The surface this binder covers on its target, an NlpC/P60 domain-containing protein, is made of glycine-rich loops and a short helix, with prolines, a tyrosine and several arginines among its side chains.

Target sequence: MSWNKQVAISYLRTHALGRSHSECARFTRLAILAGGVDIGSPNSHYAKDYGANLIRAGFSEVPPGSMLLPGDVAVIQPYPGGNGIGHMTMYDGMTWISDFVQSGMYPGPGYRRLHPSFKIYRMN

Starting minibinder, 87 residues: MDELLKEVKELYGNRVKIIAILMKELMRLRKKGNITEKEFKPVMANLSELYELPEDDDEDFMELANDIVHAIIQIRKKHGVKDEHHQ

Predicted structure:
Amino acid sequence: MSWNKQVAISYLRTHALGRSHSECARFTRLAILAGGVDIGSPNSHYAKDYGANLIRAGFSEVPPGSMLLPGDVAVIQPYPGGNGIGHMTMYDGMTWISDFVQSGMYPGPGYRRLHPSFKIYRMN
Amino acid sequence: MDELLKEVKELYGNRVKIIAILMKELMRLRKKGNITEKEFKPVMANLSELYELPEDDDEDFMELANDIVHAIIQIRKKHGVKDEHHQ
């Protein structure tokens, strides 16, 4: 195992776009790949379904309420009345980054209002 | 590209027209019986929130508007509704 969370974070910092392009799962997966771990993708290709891929690749769920660490990955379930895809994003030690630099873990107003469930995943 | 999604994207920044188009389509689905109450309520709640967003945050507005469009498209597909032009 040769997980390098700093390389994964650097990937996101250098590739993040100026705004969401609905590519959160692809960008986060590619960041993790740059860090040395191939998580693949679920059959659905939906962000909401990536938890199993992370676990299979060696990430573990972080207990609710734990302190966040750089390299932590959030998988967020979709909110009612939205697009049904969910969201995936990585913590860099200060903020959350996916296909864009986010203002918080929840990437948009529907998520911020409705607080759908999420899990945090960590390797090491 | 779905015509509703294209129309909403072309109206970037025009909150009044975007809200009107989304409301019209949602009400059309309800009138035609092409949306269940369980589907309708969450989408209507999100549309109401869209109206309440701060006027100086077009990024948040468009993000929520796009999510509503995709919800409507998915509901139309579930009920076998064809993509029709909007007036």

The binder meets this surface mainly with its third and fourth helices, which face the target's Tyr79 to Asn83 loop, the stretch from Pro109 to Arg113, and Arg19. All structures and binding outcomes here come from computation, not measurement. Each round makes one or more replacements in the current lead, which is initially the starting design.

Round 1 is A71L, and the predicted hold on the target is far looser. The binder's Ala71, in helix 4, rests against target Gly82, whereas the leucine variant has no reliable pose. A glycine lets a helix come very close, so there is probably no room for a larger side chain.

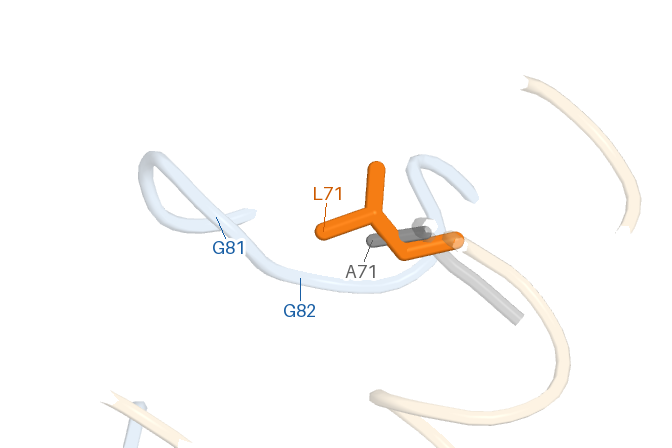
A71L beside target Gly81 and Gly82, with the old side chain gray, the new one orange and target residues blue. These views use one predicted model apiece and draw its polar contacts as dashes; the discussion ignores those that don't recur across predictions.

When D67L is applied in round 2, binding should weaken sharply. The binder's Asp67, also in helix 4, hydrogen bonds to target Tyr79 and Asn83 and lies against the tyrosine. Leucine cannot make those bonds, which may be why no convincing complex emerges.

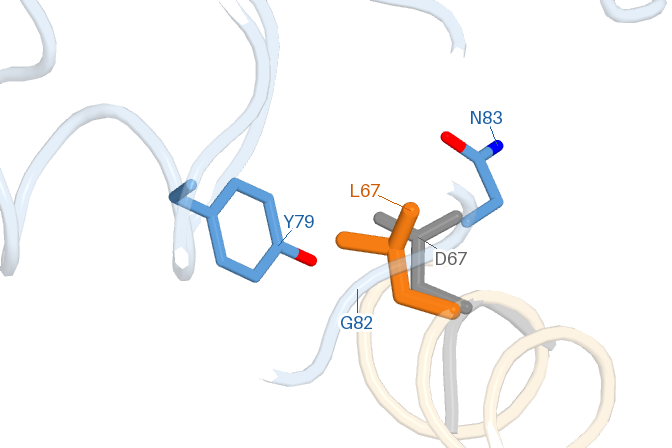
D67L overlaid on the earlier design's pose, near target Tyr79, Gly82 and Asn83.

In round 3's P42I+E49G variant, the modelled bond with the target is much weaker. In helix 3, Ile42 touches target Pro80 as the proline did, but Gly49 gives up the glutamate's salt bridge to Arg113. The binder's Ala45 gains a backbone hydrogen bond to that arginine, while Ala71 leaves Gly82. Losing the side chain at 49 is a plausible cause, though the replacements are not separated.

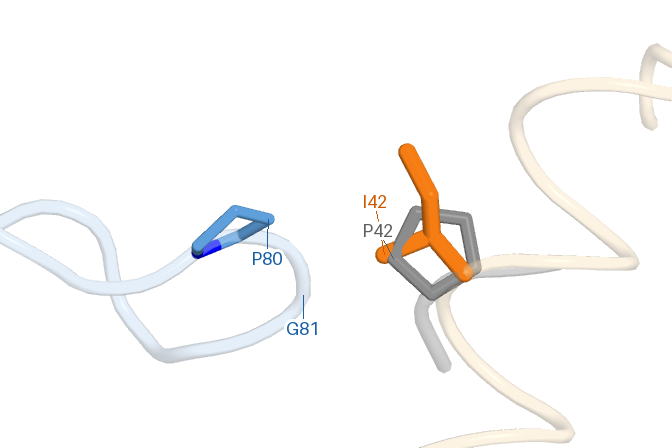
P42I next to target Pro80 and Gly81.

With A45D in round 4, affinity probably stays level with the current lead. Both alanine and aspartate only graze target Arg113 from this helix 3 position, so the added charge forms no salt bridge.

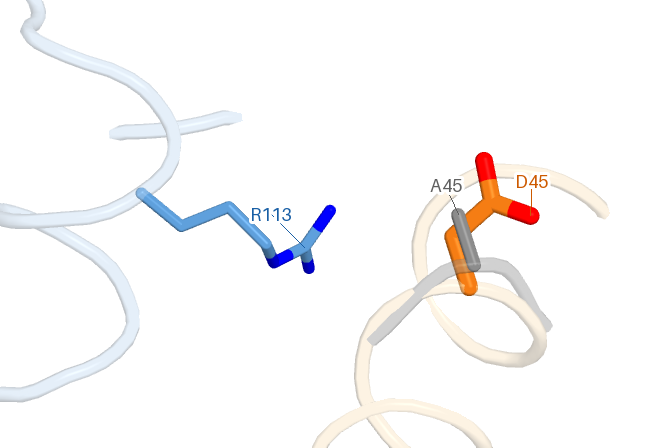
A45D near target Arg113.

Round 5 tries N46R+A71L, and the computed hold is far looser. The binder's Asn46 hydrogen bonds to the backbone of target Pro80 and Gly81 and to Arg113, while the variant has no dependable pose. Arginine might be repelled by Arg113, but A71L is very damaging alone, so this says little about N46R.

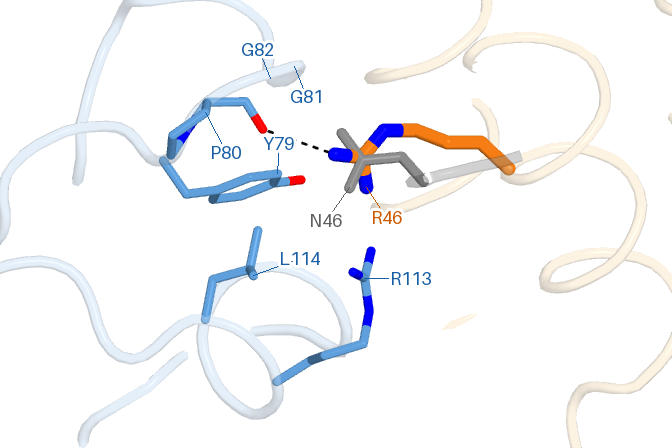
N46R among target Tyr79, Pro80, Gly81 and Arg113.

With E59Q+D67Y in round 6, contact with the target should weaken drastically. The binder's Glu59 lies against target Arg19 and Asp67 bonds to Tyr79 and Asn83, but the new contacts cannot be read with confidence. Round 2 makes the loss of Asp67 the likelier culprit.

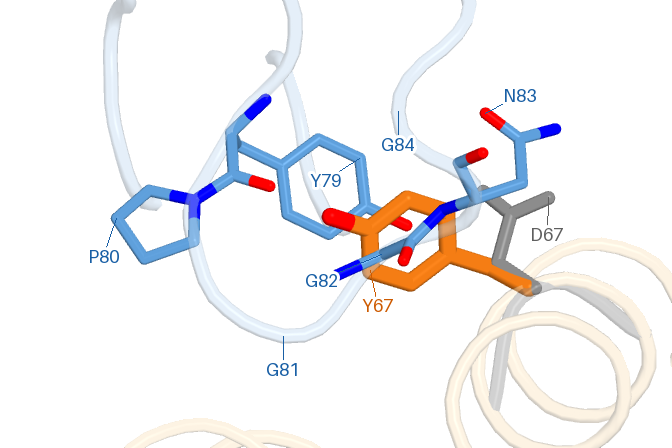
D67Y overlaid on the earlier design's pose, by target Tyr79 through Gly84.

In the L64F variant of round 7, predicted binding is weaker than in the current lead. The binder's Leu64, in helix 4, sits against target Pro109, and phenylalanine reaches Tyr79 and Gly110 as well. The wider contact does not explain the decline, though the ring may fit awkwardly.

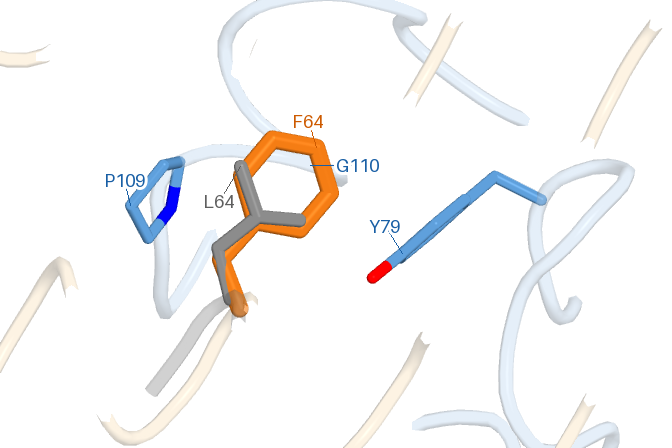
L64F against target Tyr79, Pro109 and Gly110.

For P42R+D67Y in round 8, affinity probably sinks far below the current lead. The variant replaces both the proline touching target Pro80 and the aspartate bonded to Tyr79 and Asn83, and its placement is uncertain. This again points toward position 67, without clearing the arginine.

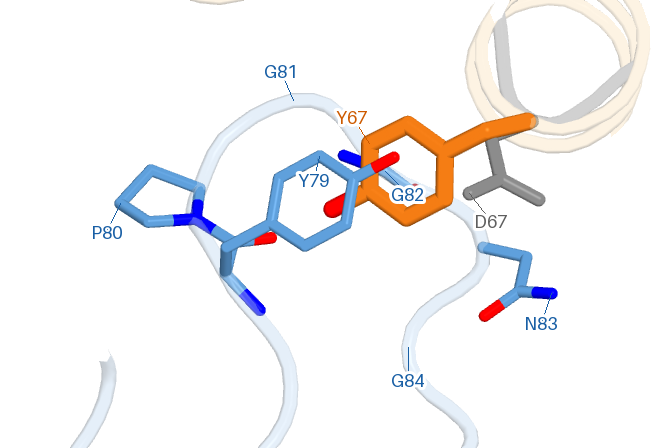
D67Y superimposed on the earlier design's pose, beside target Tyr79, Gly82 and Asn83.

Round 9 is A71G, and the expected hold is looser. Without the alanine's methyl group, the binder only skims target Gly82 and Asn83, and its Glu59 also leaves Arg19. Together with round 1, this suggests a gap about the size of a methyl group.

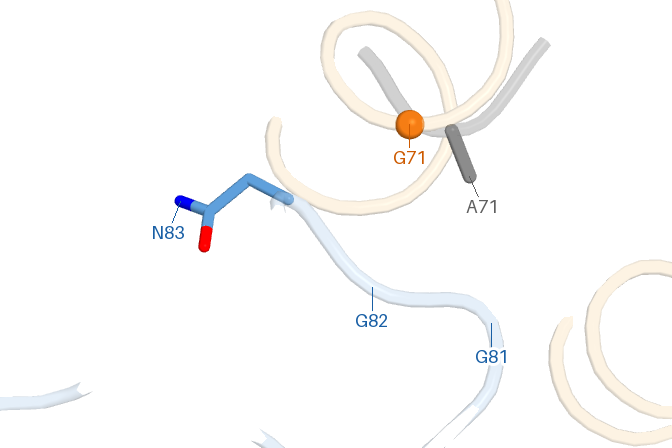
A71G opposite target Gly81, Gly82 and Asn83.

When E49D is applied in round 10, binding should weaken. Aspartate keeps both the packing and the salt bridge with target Arg113, so the contacts offer no explanation. Perhaps the shorter side chain reaches its partner with poorer geometry.

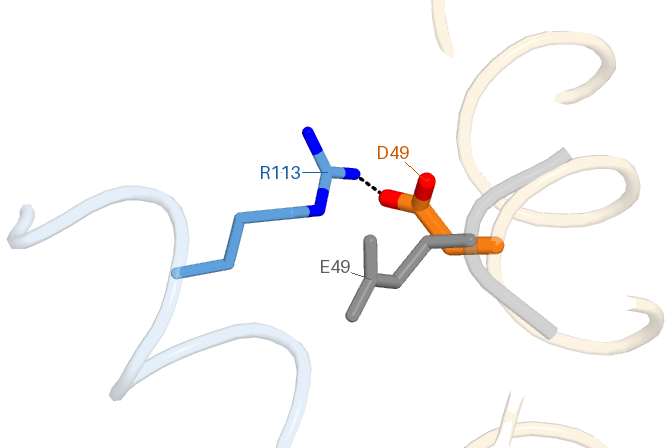
E49D facing target Arg113.

In round 11's E63Q variant, the modelled bond is stronger, and it becomes the current lead. The binder's Glu63, in helix 4, only brushes target Ser20, Gly108 and Pro109, while glutamine settles against Ser20. A neutral amide is plausibly easier to tuck beside these uncharged residues than a carboxylate with no partner.

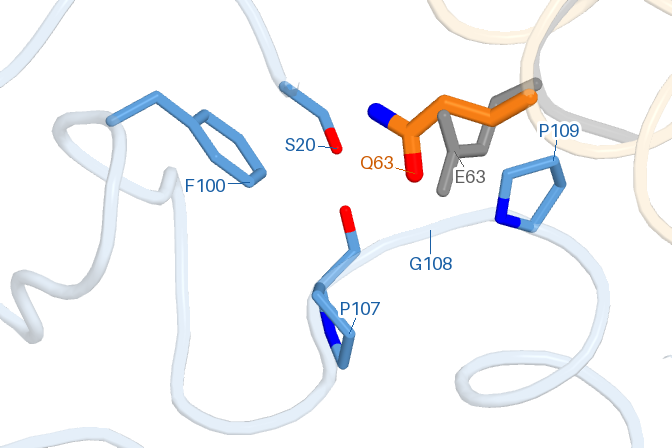
E63Q among target Ser20, Phe100, Pro107, Gly108 and Pro109.

With E59G in round 12, affinity probably stays about level. In the current lead, Glu59 touches target Arg19 and hydrogen bonds to the Ser20 backbone, and glycine keeps neither contact. The binder may compensate, since its Tyr12 now meets Arg19 and Gln63 bonds to the Pro107 backbone. The replacement is not kept.

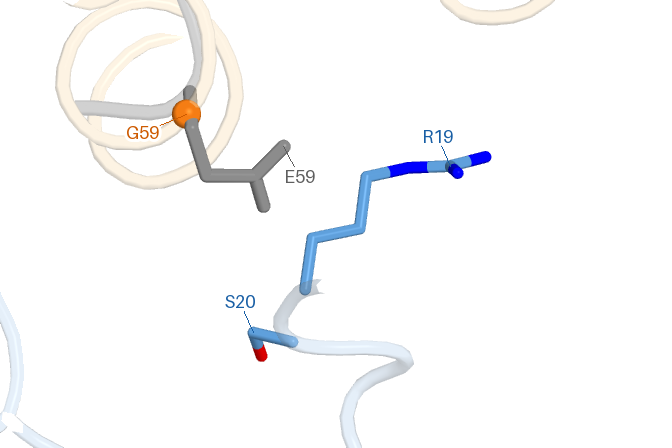
E59G near target Arg19 and Ser20.

Round 13 tries V43Q+D60Q, and the predicted hold is far looser. The binder's Val43 rests on target Gly81, while Asp60 lies against Pro109 and forms a salt bridge with Arg112. The variant has no trustworthy pose, and either crowding at the glycine or the lost charge could contribute.

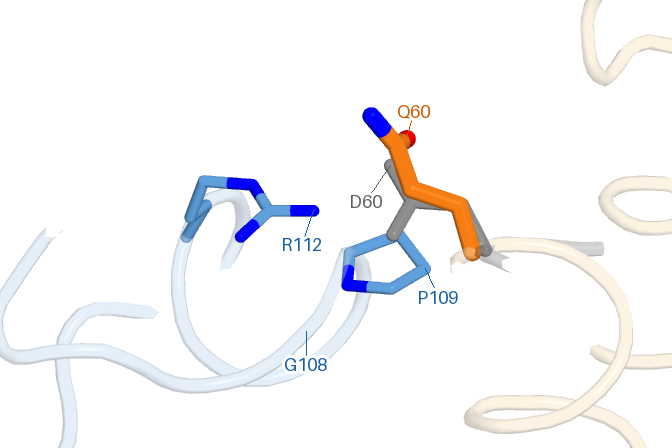
D60Q beside target Gly108, Pro109 and Arg112.

With E59D+Q74N in round 14, contact should strengthen, and both replacements join E63Q in the current lead. Each shortens a helix 4 side chain by one carbon. Asp59 still touches target Arg19 but drops the Ser20 bond, and Asn74 keeps the glutamine's hydrogen bond to the Asn83 backbone. The binder's Gln63 gains a bond to the Pro107 backbone. The helix may seat better, but neither replacement can be credited alone.

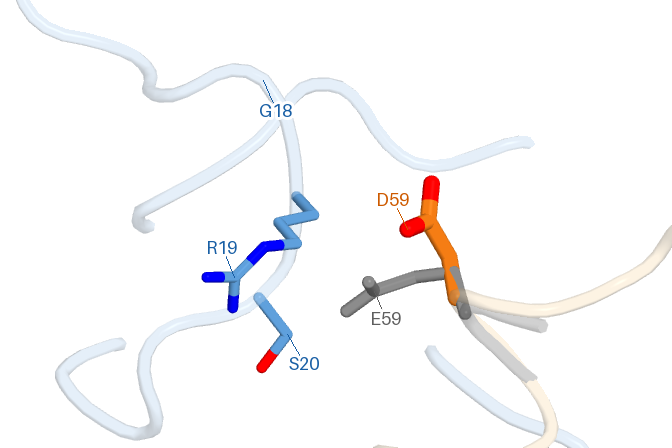
E59D by target Gly18, Arg19 and Ser20.

In the D60Y+L64Y variant of round 15, computed binding is weaker than in the current lead. Tyr60 spreads over target Gly108, Pro109 and Arg112, trading the salt bridge for a hydrogen bond. Tyr64 extends from Pro109 to Tyr79 and Gly110 and hydrogen bonds to Arg113. Meanwhile the binder's Glu49 loses its Arg113 salt bridge and its contact with Pro109. The rings seem to displace more useful interactions than they add.

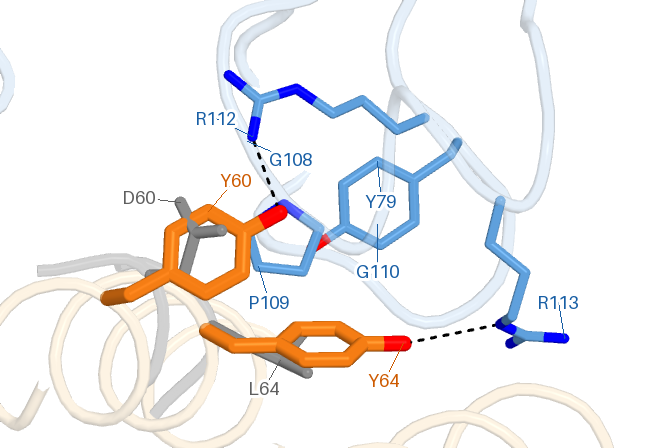
D60Y+L64Y around target Tyr79, Pro109, Arg112 and Arg113.

For D60S+D67N in round 16, affinity probably falls far below the current lead. Ser60 still touches target Pro109 but has no salt bridge to Arg112. Asn67 keeps the hydrogen bonds to Tyr79 and Asn83, yet the binder shifts position. Removing both negative charges may be responsible, though their shares are unknown.

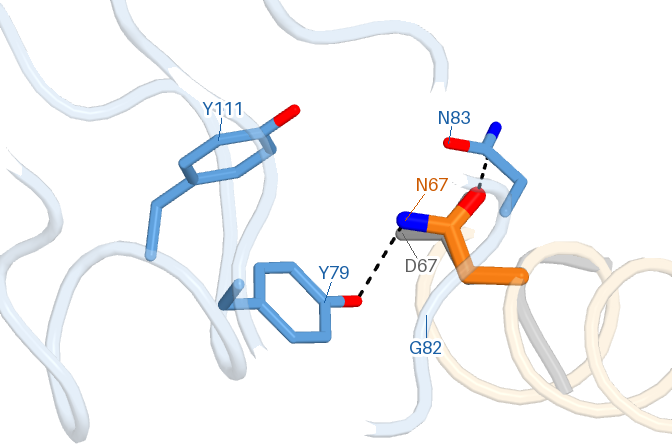
D67N with target Tyr79, Gly82, Asn83 and Tyr111.

Round 17 is P42E+H70Y, and the expected hold is neither firmer nor looser. Glu42 touches target Pro80 and Tyr70 touches Asn83, as their predecessors do, and the binder's Asn46 picks up contact with Tyr79. Both positions appear to have some latitude, and the current lead stays.

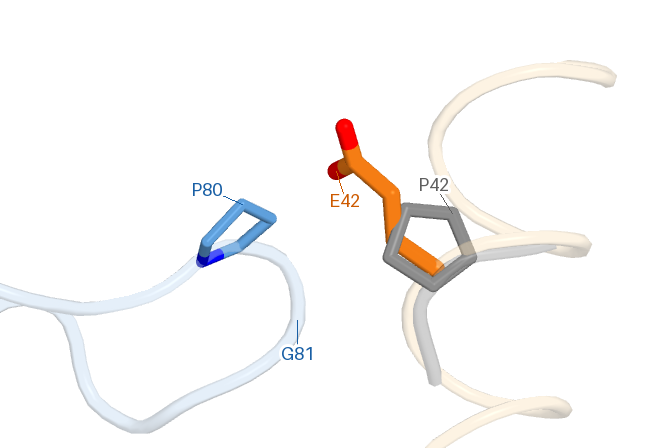
P42E alongside target Pro80 and Gly81.

When D60Q is applied alone in round 18, binding should weaken. Glutamine stays against target Pro109 but offers Arg112 only a hydrogen bond. This suggests that the charge matters, in line with the tyrosine and serine variants. The decline is smaller than in round 13, hinting that V43Q also hurts, although the lead has changed in between.

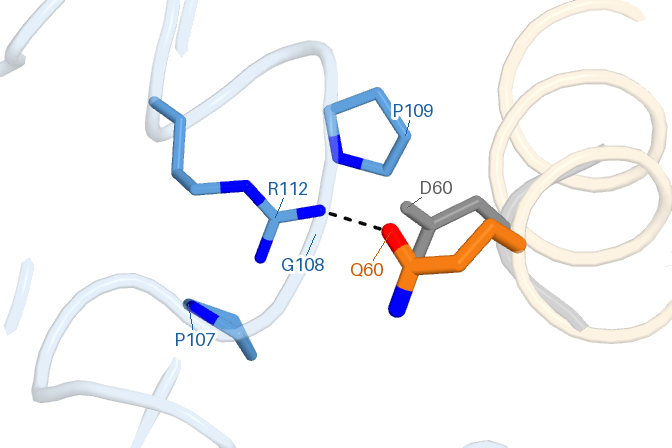
D60Q near target Pro107, Gly108, Pro109 and Arg112.

In round 19's Y12E+E49H variant, the predicted bond is stronger, and both replacements are kept. The binder's Tyr12, in a loop, hardly reaches target Arg19, whereas Glu12 forms a salt bridge with it. His49 stays against Pro109 and Arg113, with a hydrogen bond to the arginine in place of the salt bridge. The new charge pair is a likely source of the gain, but the two changes are only tested together.

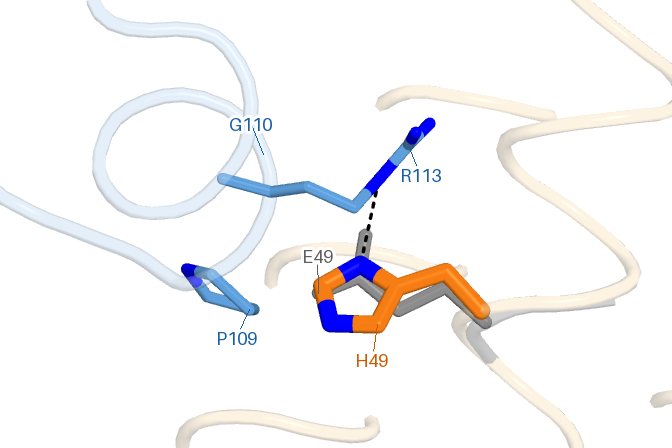
E49H against target Pro109, Gly110 and Arg113.

That variant, Y12E+E49H+E59D+E63Q+Q74N relative to the start, is the best overall. Its interface is modelled with confidence, and it is predicted to bind far better than the starting design.

Final sequence: MDELLKEVKELEGNRVKIIAILMKELMRLRKKGNITEKEFKPVMANLSHLYELPEDDDDDFMQLANDIVHAIINIRKKHGVKDEHHQ

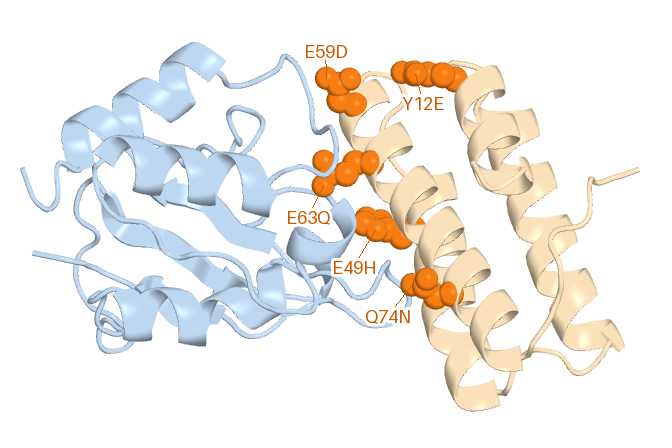
The final complex, with the target pale blue, the binder pale orange and the side chains that differ from the start as orange spheres.

For this target, the predictions favor acidic side chains placed where they have a partner: the binder's Asp67 at target Tyr79 and Asn83, Asp60 at Arg112, and probably Glu12 at Arg19. Facing Arg113, position 49 seems to need reach and hydrogen bonding more than charge, with glutamate or histidine preferred to aspartate or glycine.

Neutral amides suit the target's exposed backbone. The binder's Gln63, at Pro107 and Gly108, has the most direct support, while Asn46 at Pro80 and Gly81 and Asn74 at Asn83 make similar bonds but are never varied alone. The nonpolar contacts appear best kept modest, with Ala71 against Gly82, Val43 against Gly81, and Leu53 and Leu64 against Pro109. Binder positions 42, 45, 59 and 70 look more forgiving.

The predictions argue against removing the charge at binder positions 60 or 67, enlarging or trimming Ala71, and putting an aromatic ring at 64, even though it touches more of the target.